# Design review: an antibody Fv against a bacterial UPF0033 domain-containing protein

Target, a bacterial UPF0033 domain-containing protein: MTIPIHIHKLDTRGFLCPIPIIKLKKLVDGLDIEDGGKQIIKLYSDDPVSDVDVRAWCLDNGQELGGLEKKGKDFIFKIIVRI

Starting Fv, numbered sequentially along its heavy and light chains: VH: QVQLQESGPGLVKPSETLSLTCTVSGGPISSKYFAWGWIRQPPGKGLEWIGSIYYNGKTQYNPSLKSRVTISVDTSKNQFSLKMNSMTAADTAVYYCARLPTEIDVTLGGGNIYLFEYWGQGTLVTVSS VL: QSALTQPPSVSGAPGQRVAISCTGSSAFSEGDFEAHWYQQLPRTAPKLLIYGDRIRASGVPDRFSGSQSGTSASLVITGLQPEDEADYFCQSYDSKLKRVVFGTGTKVTVL

In silico complex, binder last:
Amino acid sequence: MTIPIHIHKLDTRGFLCPIPIIKLKKLVDGLDIEDGGKQIIKLYSDDPVSDVDVRAWCLDNGQELGGLEKKGKDFIFKIIVRI
Amino acid sequence: QVQLQESGPGLVKPSETLSLTCTVSGGPISSKYFAWGWIRQPPGKGLEWIGSIYYNGKTQYNPSLKSRVTISVDTSKNQFSLKMNSMTAADTAVYYCARLPTEIDVTLGGGNIYLFEYWGQGTLVTVSS
Amino acid sequence: QSALTQPPSVSGAPGQRVAISCTGSSAFSEGDFEAHWYQQLPRTAPKLLIYGDRIRASGVPDRFSGSQSGTSASLVITGLQPEDEADYFCQSYDSKLKRVVFGTGTKVTVL
Repeated sequence: MTIPIHIHKLDTRGFLCPIPIIKLKKLVDGLDIEDGGKQIIKLYSDDPVSDVDVRAWCLDNGQELGGLEKKGKDFIFKIIVRI
Repeated sequence: QVQLQESGPGLVKPSETLSLTCTVSGGPISSKYFAWGWIRQPPGKGLEWIGSIYYNGKTQYNPSLKSRVTISVDTSKNQFSLKMNSMTAADTAVYYCARLPTEIDVTLGGGNIYLFEYWGQGTLVTVSS
Repeated sequence: QSALTQPPSVSGAPGQRVAISCTGSSAFSEGDFEAHWYQQLPRTAPKLLIYGDRIRASGVPDRFSGSQSGTSASLVITGLQPEDEADYFCQSYDSKLKRVVFGTGTKVTVL
């Protein structure tokens, strides 16, 4: 099975609430899925509340949080976009 | 459905140059969404990355092999190729071509994605006199 | 020298759980460490299994799971099946030397 994987890097480190969520929504709204490919957003944030905010945003917007890693004060979210 | 097929000689003499081609079917090689790579595996051993080429012609090579490796693309034939000079018995391996995703949307600069999402079937290259 | 060390082999009976470690040498940086996993059935090409530490590739059953901490990663297979008998390779990127690094490989045997 050869469904393409499309990975989008969104680095929001240095920004505080609500900027990471605003940028995330803008990226998702602008995604092009012409080839039926799987869309993954790799979101970087160092805002301490992002763990709560990104989880809540994904739930509220029907998006899947496919992974979360914390490396020091940095969060790295992997969001699987659902249409 | 995209398919990758390696082709080239199965036997190479020591000191000669290996030349392999990967033919891509089911999709264009010149898409900004993909990069293309070569990986090898000596029989019964592990995997070694050789290098990758991107849609803009940029290449990255394994530093241990860089001095003798060239990767190129022929968009008119929908192919990419590997040339490796000065072959020795230690270069005997199955050679794989592979597709990698690229970063599609870059807000603060980009990086390469080092994920081999789809692999060809592989071709055995034996270096023997 | 960057390296990803895996146990040479692990085994389990059908239905059991096995775990495969992937331990990065000190050359890796925690801040950008990310692991991918490939399954290689006998006499076949590797196939992407897990990417981005824990995202399953299309068609991969949920009994396969991945995790990562620091510069180490783990692949867990629950409900082990005979068809899981294969070689498994982790893979990451060494950003200092700008090179892709594959793990040493683990043979999974189903008893």

All structures and binding outcomes here were computed rather than measured.

## 1. Heavy Phe34 and light Gly52

The first candidate had aspartate in place of heavy Phe34, which rested against target Pro4, and asparagine in place of light Gly52, whose backbone hydrogen-bonded to target Lys78. With these swapped in, it ended up a far weaker predicted binder than the starting template. No reliable binding pose emerged; lost aromatic packing or crowding near Lys78 could have been responsible.

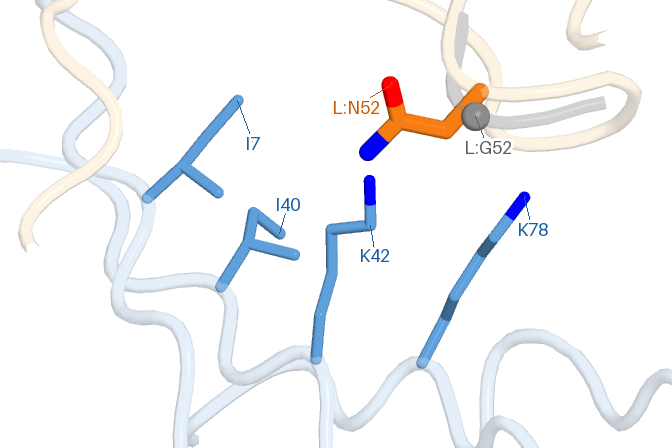
Asparagine (orange) in place of light Gly52 (gray), with target Ile7, Ile40, Lys42 and Lys78 (blue). Only one of the repeated predictions is pictured each time, with dashes for its possible hydrogen bonds; the text goes by what most predictions agree on, which may be fewer bonds.

## 2. Heavy Glu117

The mutation was isoleucine in place of heavy Glu117, which hydrogen-bonded to the backbone of target Ile5. The predicted effect was a far looser hold. The Fv could not be placed with confidence, suggesting that this bond, which an isoleucine side chain cannot make, helped anchor it.

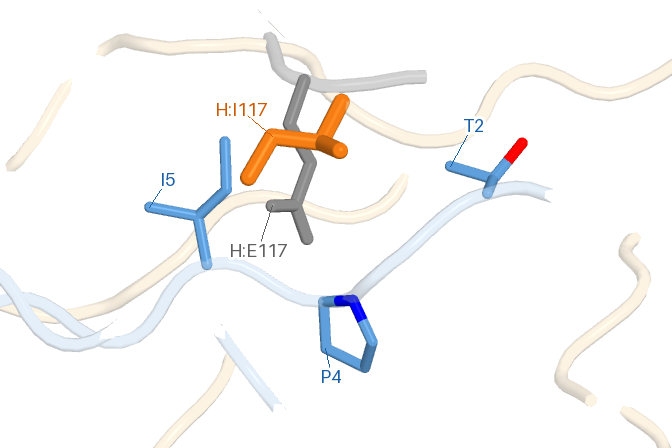
Isoleucine in place of heavy Glu117, with target Thr2, Pro4 and Ile5.

## 3. Heavy Tyr33 and light Tyr51

Asparagine went in place of heavy Tyr33, which touched target His6, and aspartate in place of light Tyr51, a framework residue lying against target Ile5. The candidate bearing both was predicted to stick far worse than the template. Its pose was uncertain. A charge beside hydrophobic Ile5 was plausibly costly, though neither mutation was tested alone.

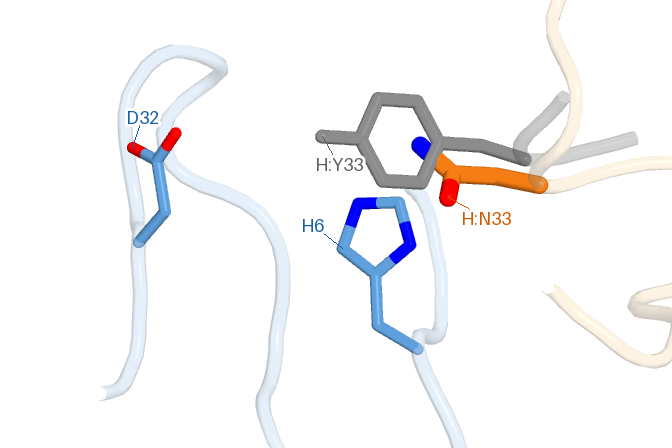
Asparagine in place of heavy Tyr33, overlaid on the template's pose, with target His6 and Asp32.

## 4. Heavy Tyr118 and light Arg54

This candidate carried phenylalanine in place of heavy Tyr118, which contacted target Thr2, and lysine in place of light Arg54, which lay against target Gly67 and salt-bridged to Glu69. The pair made predicted binding weaker. Phenylalanine kept the Thr2 contact, but lysine only grazed target Gly66 and Gly67, perhaps lacking arginine's reach to Glu69. Light Phe33 also lost its backbone hydrogen bond to target Lys71.

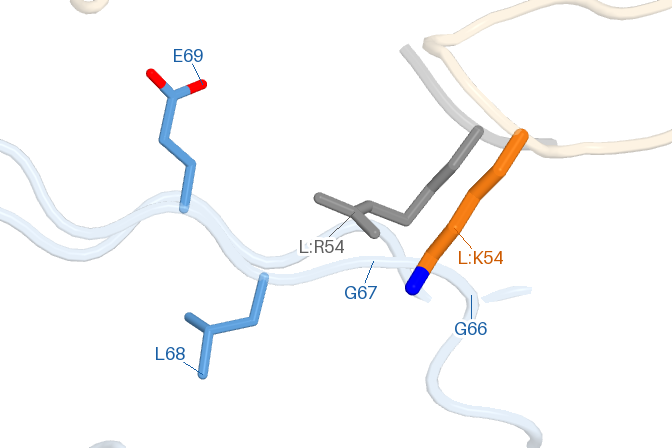
Lysine in place of light Arg54, with target Gly66, Gly67 and Glu69.

## 5. Light Tyr51 and Ser58

Aspartate in place of light Tyr51, the partner of target Ile5, was combined with valine in place of light Ser58, which brushed target Ile3. This variant was a far worse predicted binder than the template. It had no dependable pose. Sharing the aspartate with candidate 3 cast suspicion on that mutation without isolating it.

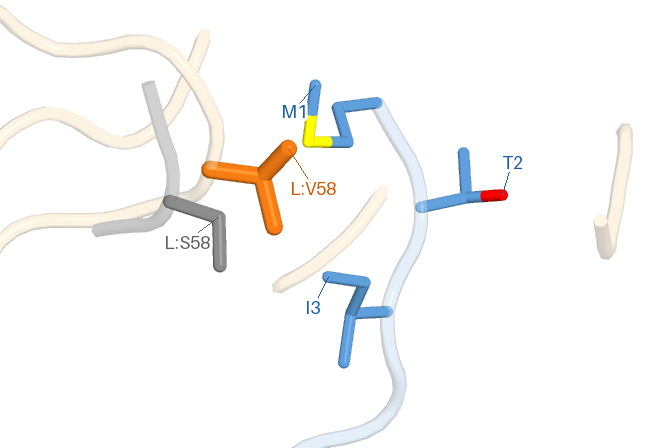
Valine in place of light Ser58, overlaid on the template's pose, with target Met1, Thr2 and Ile3.

## 6. Heavy Arg99 and light Ile55

Tyrosine went in place of heavy Arg99, which skimmed target Thr2, Ile3 and Pro4, and phenylalanine in place of light Ile55, which sat against target Ile40 and Lys78. With both mutations, the complex was expected to form far less readily. No trustworthy pose was available to explain this, though either ring might have fitted poorly.

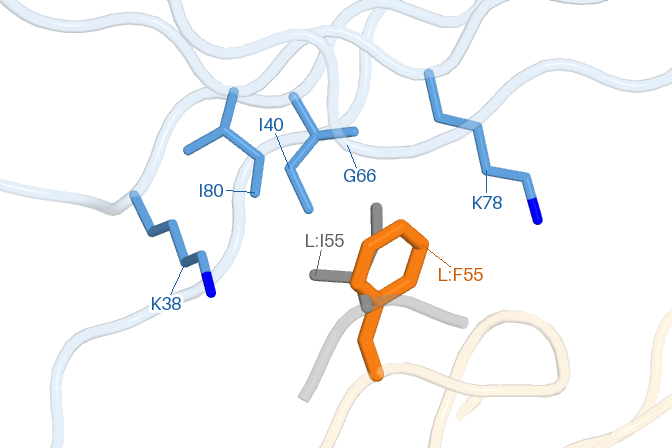
Phenylalanine in place of light Ile55, with target Ile40, Lys78 and Ile80.

## 7. Heavy Thr102

Valine went in place of heavy Thr102, a CDR-H3 residue in marginal contact with target Ile7. With this swap, the Fv ended up a far stronger predicted binder and became the template.

Valine itself still hardly reached Ile7, but heavy Pro101 now packed against target Ile5, and heavy Glu103 against target Ile7 and Lys42, while heavy Ile104 left target His8. Exchanging a hydroxyl for a methyl preserved the branched shape and probably acted indirectly, by reseating the loop.

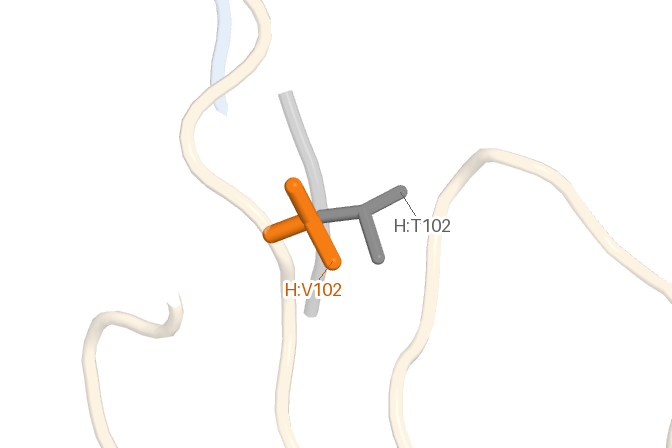
Valine in place of heavy Thr102.

## 8. Heavy Glu103 and light Tyr51

The mutations were tryptophan in place of heavy Glu103 and aspartate in place of light Tyr51. In the new template, the glutamate touched target Ile7 and Lys9 and salt-bridged to Lys42, while the tyrosine covered target Ile5 and Ile40. The computed effect was a much looser hold. No pose was convincing, plausibly because a charge pair and hydrophobic packing were removed together.

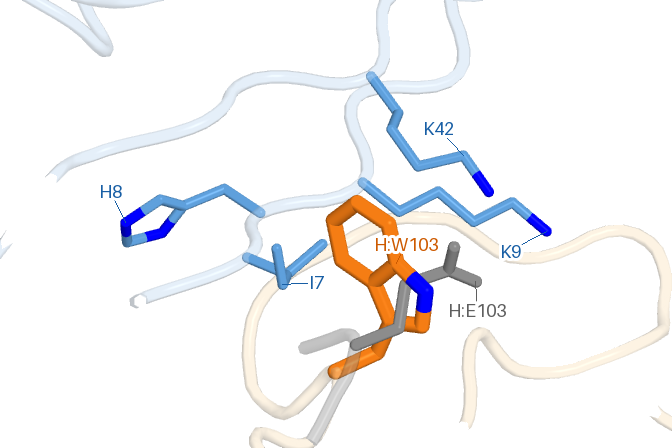
Tryptophan in place of heavy Glu103, overlaid on the template's pose, with target Ile7, Lys9 and Lys42.

## 9. Light Asp53 and Arg54

CDR-L2 received glutamate in place of light Asp53, which paired with target Lys78 near the like-charged Glu69, and glutamine in place of light Arg54, the partner of target Gly67 and Glu69. The Fv bearing them was predicted to stick far less well than the template.

Glutamate kept both the salt bridge and the unfavorable neighbor. Glutamine hydrogen-bonded to the backbone of target Gly66, but the bridge to Glu69 disappeared, as did hydrogen bonds from light Phe33 and Gln68 to target Lys71. Those losses probably outweighed the gains.

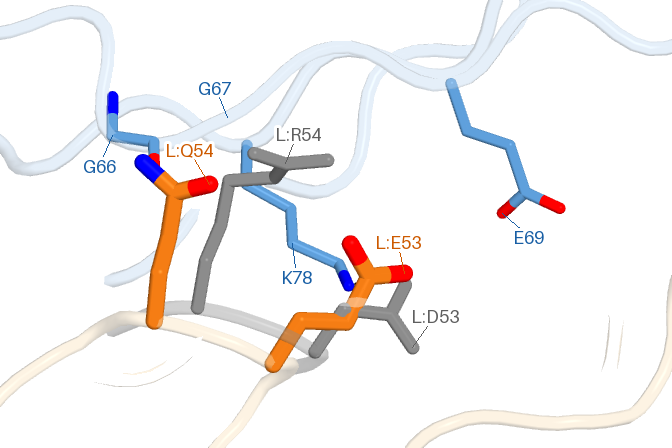
Glutamate and glutamine in place of light Asp53 and Arg54, with target Gly66, Glu69 and Lys78.

## 10. Light Glu34 and Asp53

Tryptophan went in place of light Glu34, which salt-bridged to target Lys42 and Lys78, and arginine in place of light Asp53, also paired with Lys78. Together they made modelled binding far weaker. The pose was unresolved, but removing two acids and adding a positive charge likely suited these lysines poorly.

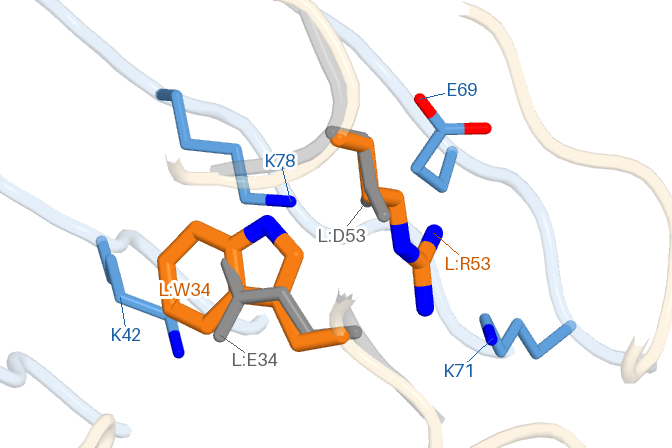
Tryptophan and arginine in place of light Glu34 and Asp53, overlaid on the template's pose, with target Lys42, Glu69 and Lys78.

## 11. Light Ile55

Phenylalanine in place of light Ile55, which now contacted target Ile40, Lys78 and Ile80, was tried alone. This variant was a much poorer predicted binder than the template. The ring kept Lys78 and Ile80 but traded Ile40 for target Gly66. Despite new hydrogen bonds elsewhere, light Arg54 lost its salt bridge and light Phe33 and Gln68 released target Lys71, suggesting that the added bulk shifted the light chain.

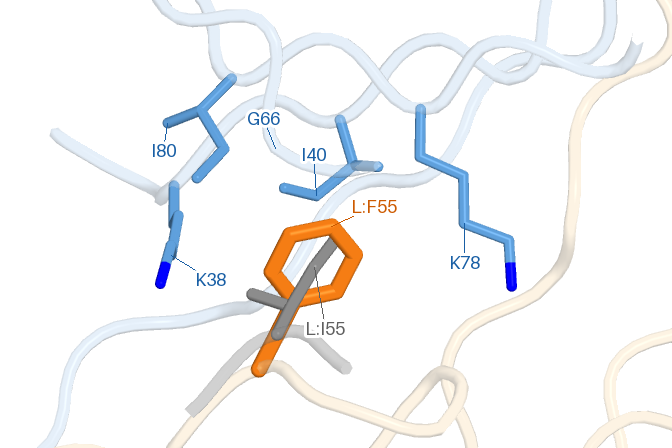
Phenylalanine in place of light Ile55, with target Ile40, Gly66, Lys78 and Ile80.

## 12. Heavy Tyr33 and Val102

This candidate had asparagine in place of heavy Tyr33, which leaned on target His6, and methionine in place of heavy Val102, which grazed target Ile7. With these mutations, the complex was expected to form less readily. Both contacts persisted and heavy Ile113 met Ile7, but heavy Glu103 and Glu117 lost packing against target Lys42 and Ile5, respectively. CDR-H3 may have moved, though neither mutation could be singled out.

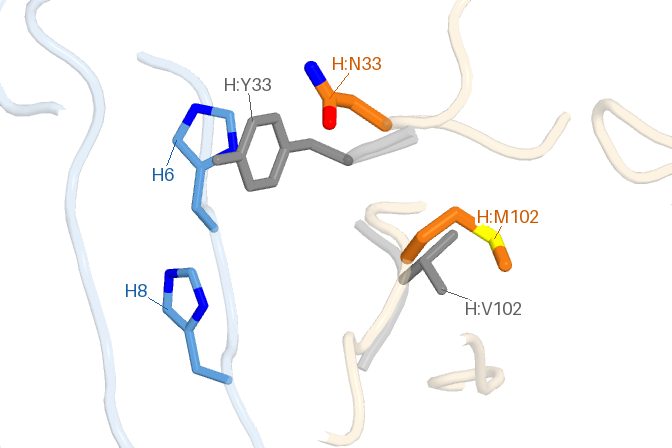
Asparagine and methionine in place of heavy Tyr33 and Val102, with target His6 and His8.

## 13. Heavy Tyr33 and Phe34

CDR-H1 received methionine in place of heavy Tyr33 and glycine in place of heavy Phe34; both rings had touched target His6. With these swapped in, the Fv ended up a weaker predicted binder. Methionine still reached His6, but glycine made no lasting contact, and light Gln68 lost its bond to target Lys71. Reduced packing or a floppier loop might have contributed.

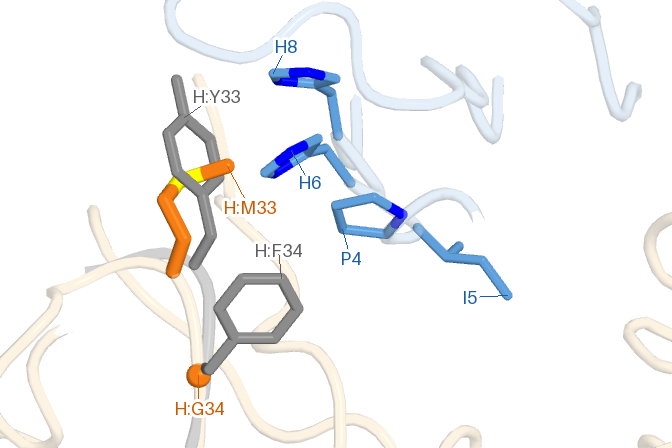
Methionine and glycine in place of heavy Tyr33 and Phe34, with target Pro4 and His6.

## 14. Light Ile55

The mutation was threonine in place of light Ile55, which nestled among target Ile40, Lys78 and Ile80. The predicted effect was a far looser grip. Threonine merely brushed target Lys38, and light Gln68 again released target Lys71. The new side chain was probably too small and polar for this patch.

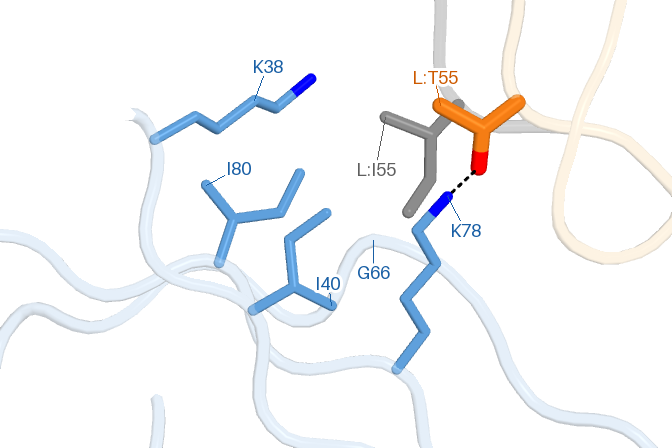
Threonine in place of light Ile55, with target Lys38, Ile40, Lys78 and Ile80.

## 15. Heavy Tyr33 and light Gly31

Histidine went in place of heavy Tyr33, the neighbor of target His6, and isoleucine in place of light Gly31, a CDR-L1 residue that scarcely reached target Lys71 and Ile76. The candidate bearing both was predicted to stick better than the template and replaced it. Histidine retained the His6 contact, while isoleucine settled against target Lys71 and Asp74. That added packing may have helped, although the mutations were not tested separately.

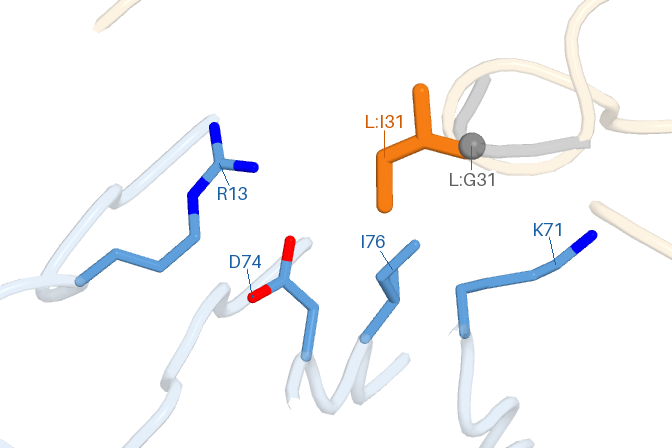
Isoleucine in place of light Gly31, with target Lys71, Asp74 and Ile76.

## The final design and what the predictions favored

The best design carried heavy His33, heavy Val102 and light Ile31, and was predicted to bind far better than the starting Fv.

Final sequence: VH: QVQLQESGPGLVKPSETLSLTCTVSGGPISSKHFAWGWIRQPPGKGLEWIGSIYYNGKTQYNPSLKSRVTISVDTSKNQFSLKMNSMTAADTAVYYCARLPVEIDVTLGGGNIYLFEYWGQGTLVTVSS VL: QSALTQPPSVSGAPGQRVAISCTGSSAFSEIDFEAHWYQQLPRTAPKLLIYGDRIRASGVPDRFSGSQSGTSASLVITGLQPEDEADYFCQSYDSKLKRVVFGTGTKVTVL

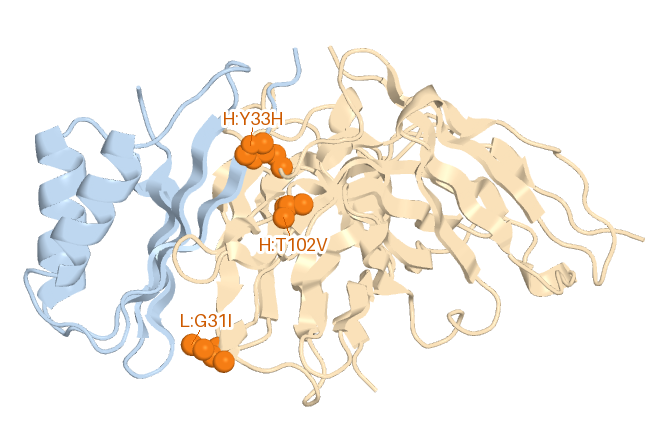
The final complex, with the target pale blue, the Fv pale orange and the mutated side chains as orange spheres.

Along the target's N-terminal strand, the predictions favored valine over threonine at heavy 102, and a hydrogen-bonding glutamate at heavy 117; single mutations supported both. Paired mutations suggested keeping rings at heavy 33 and 34 beside target His6, and an acid at heavy 103 for target Lys42. In the final model, heavy Ile104 and Val106 also formed backbone hydrogen bonds with this strand.

On the light chain, the clearest preference was for a medium-sized aliphatic residue at 55, where isoleucine far outperformed phenylalanine and threonine. Less directly, the predictions favored acids at 34 and 53 facing the target's Lys42 and Lys78 patch, arginine at 54 for target Glu69, tyrosine at 51 over target Ile5 and Ile40, glycine at 52, and isoleucine at 31 against target Lys71. They disfavored candidates that broke these salt bridges, put charge against the hydrophobic contacts, or lost hydrogen bonds to target Lys71.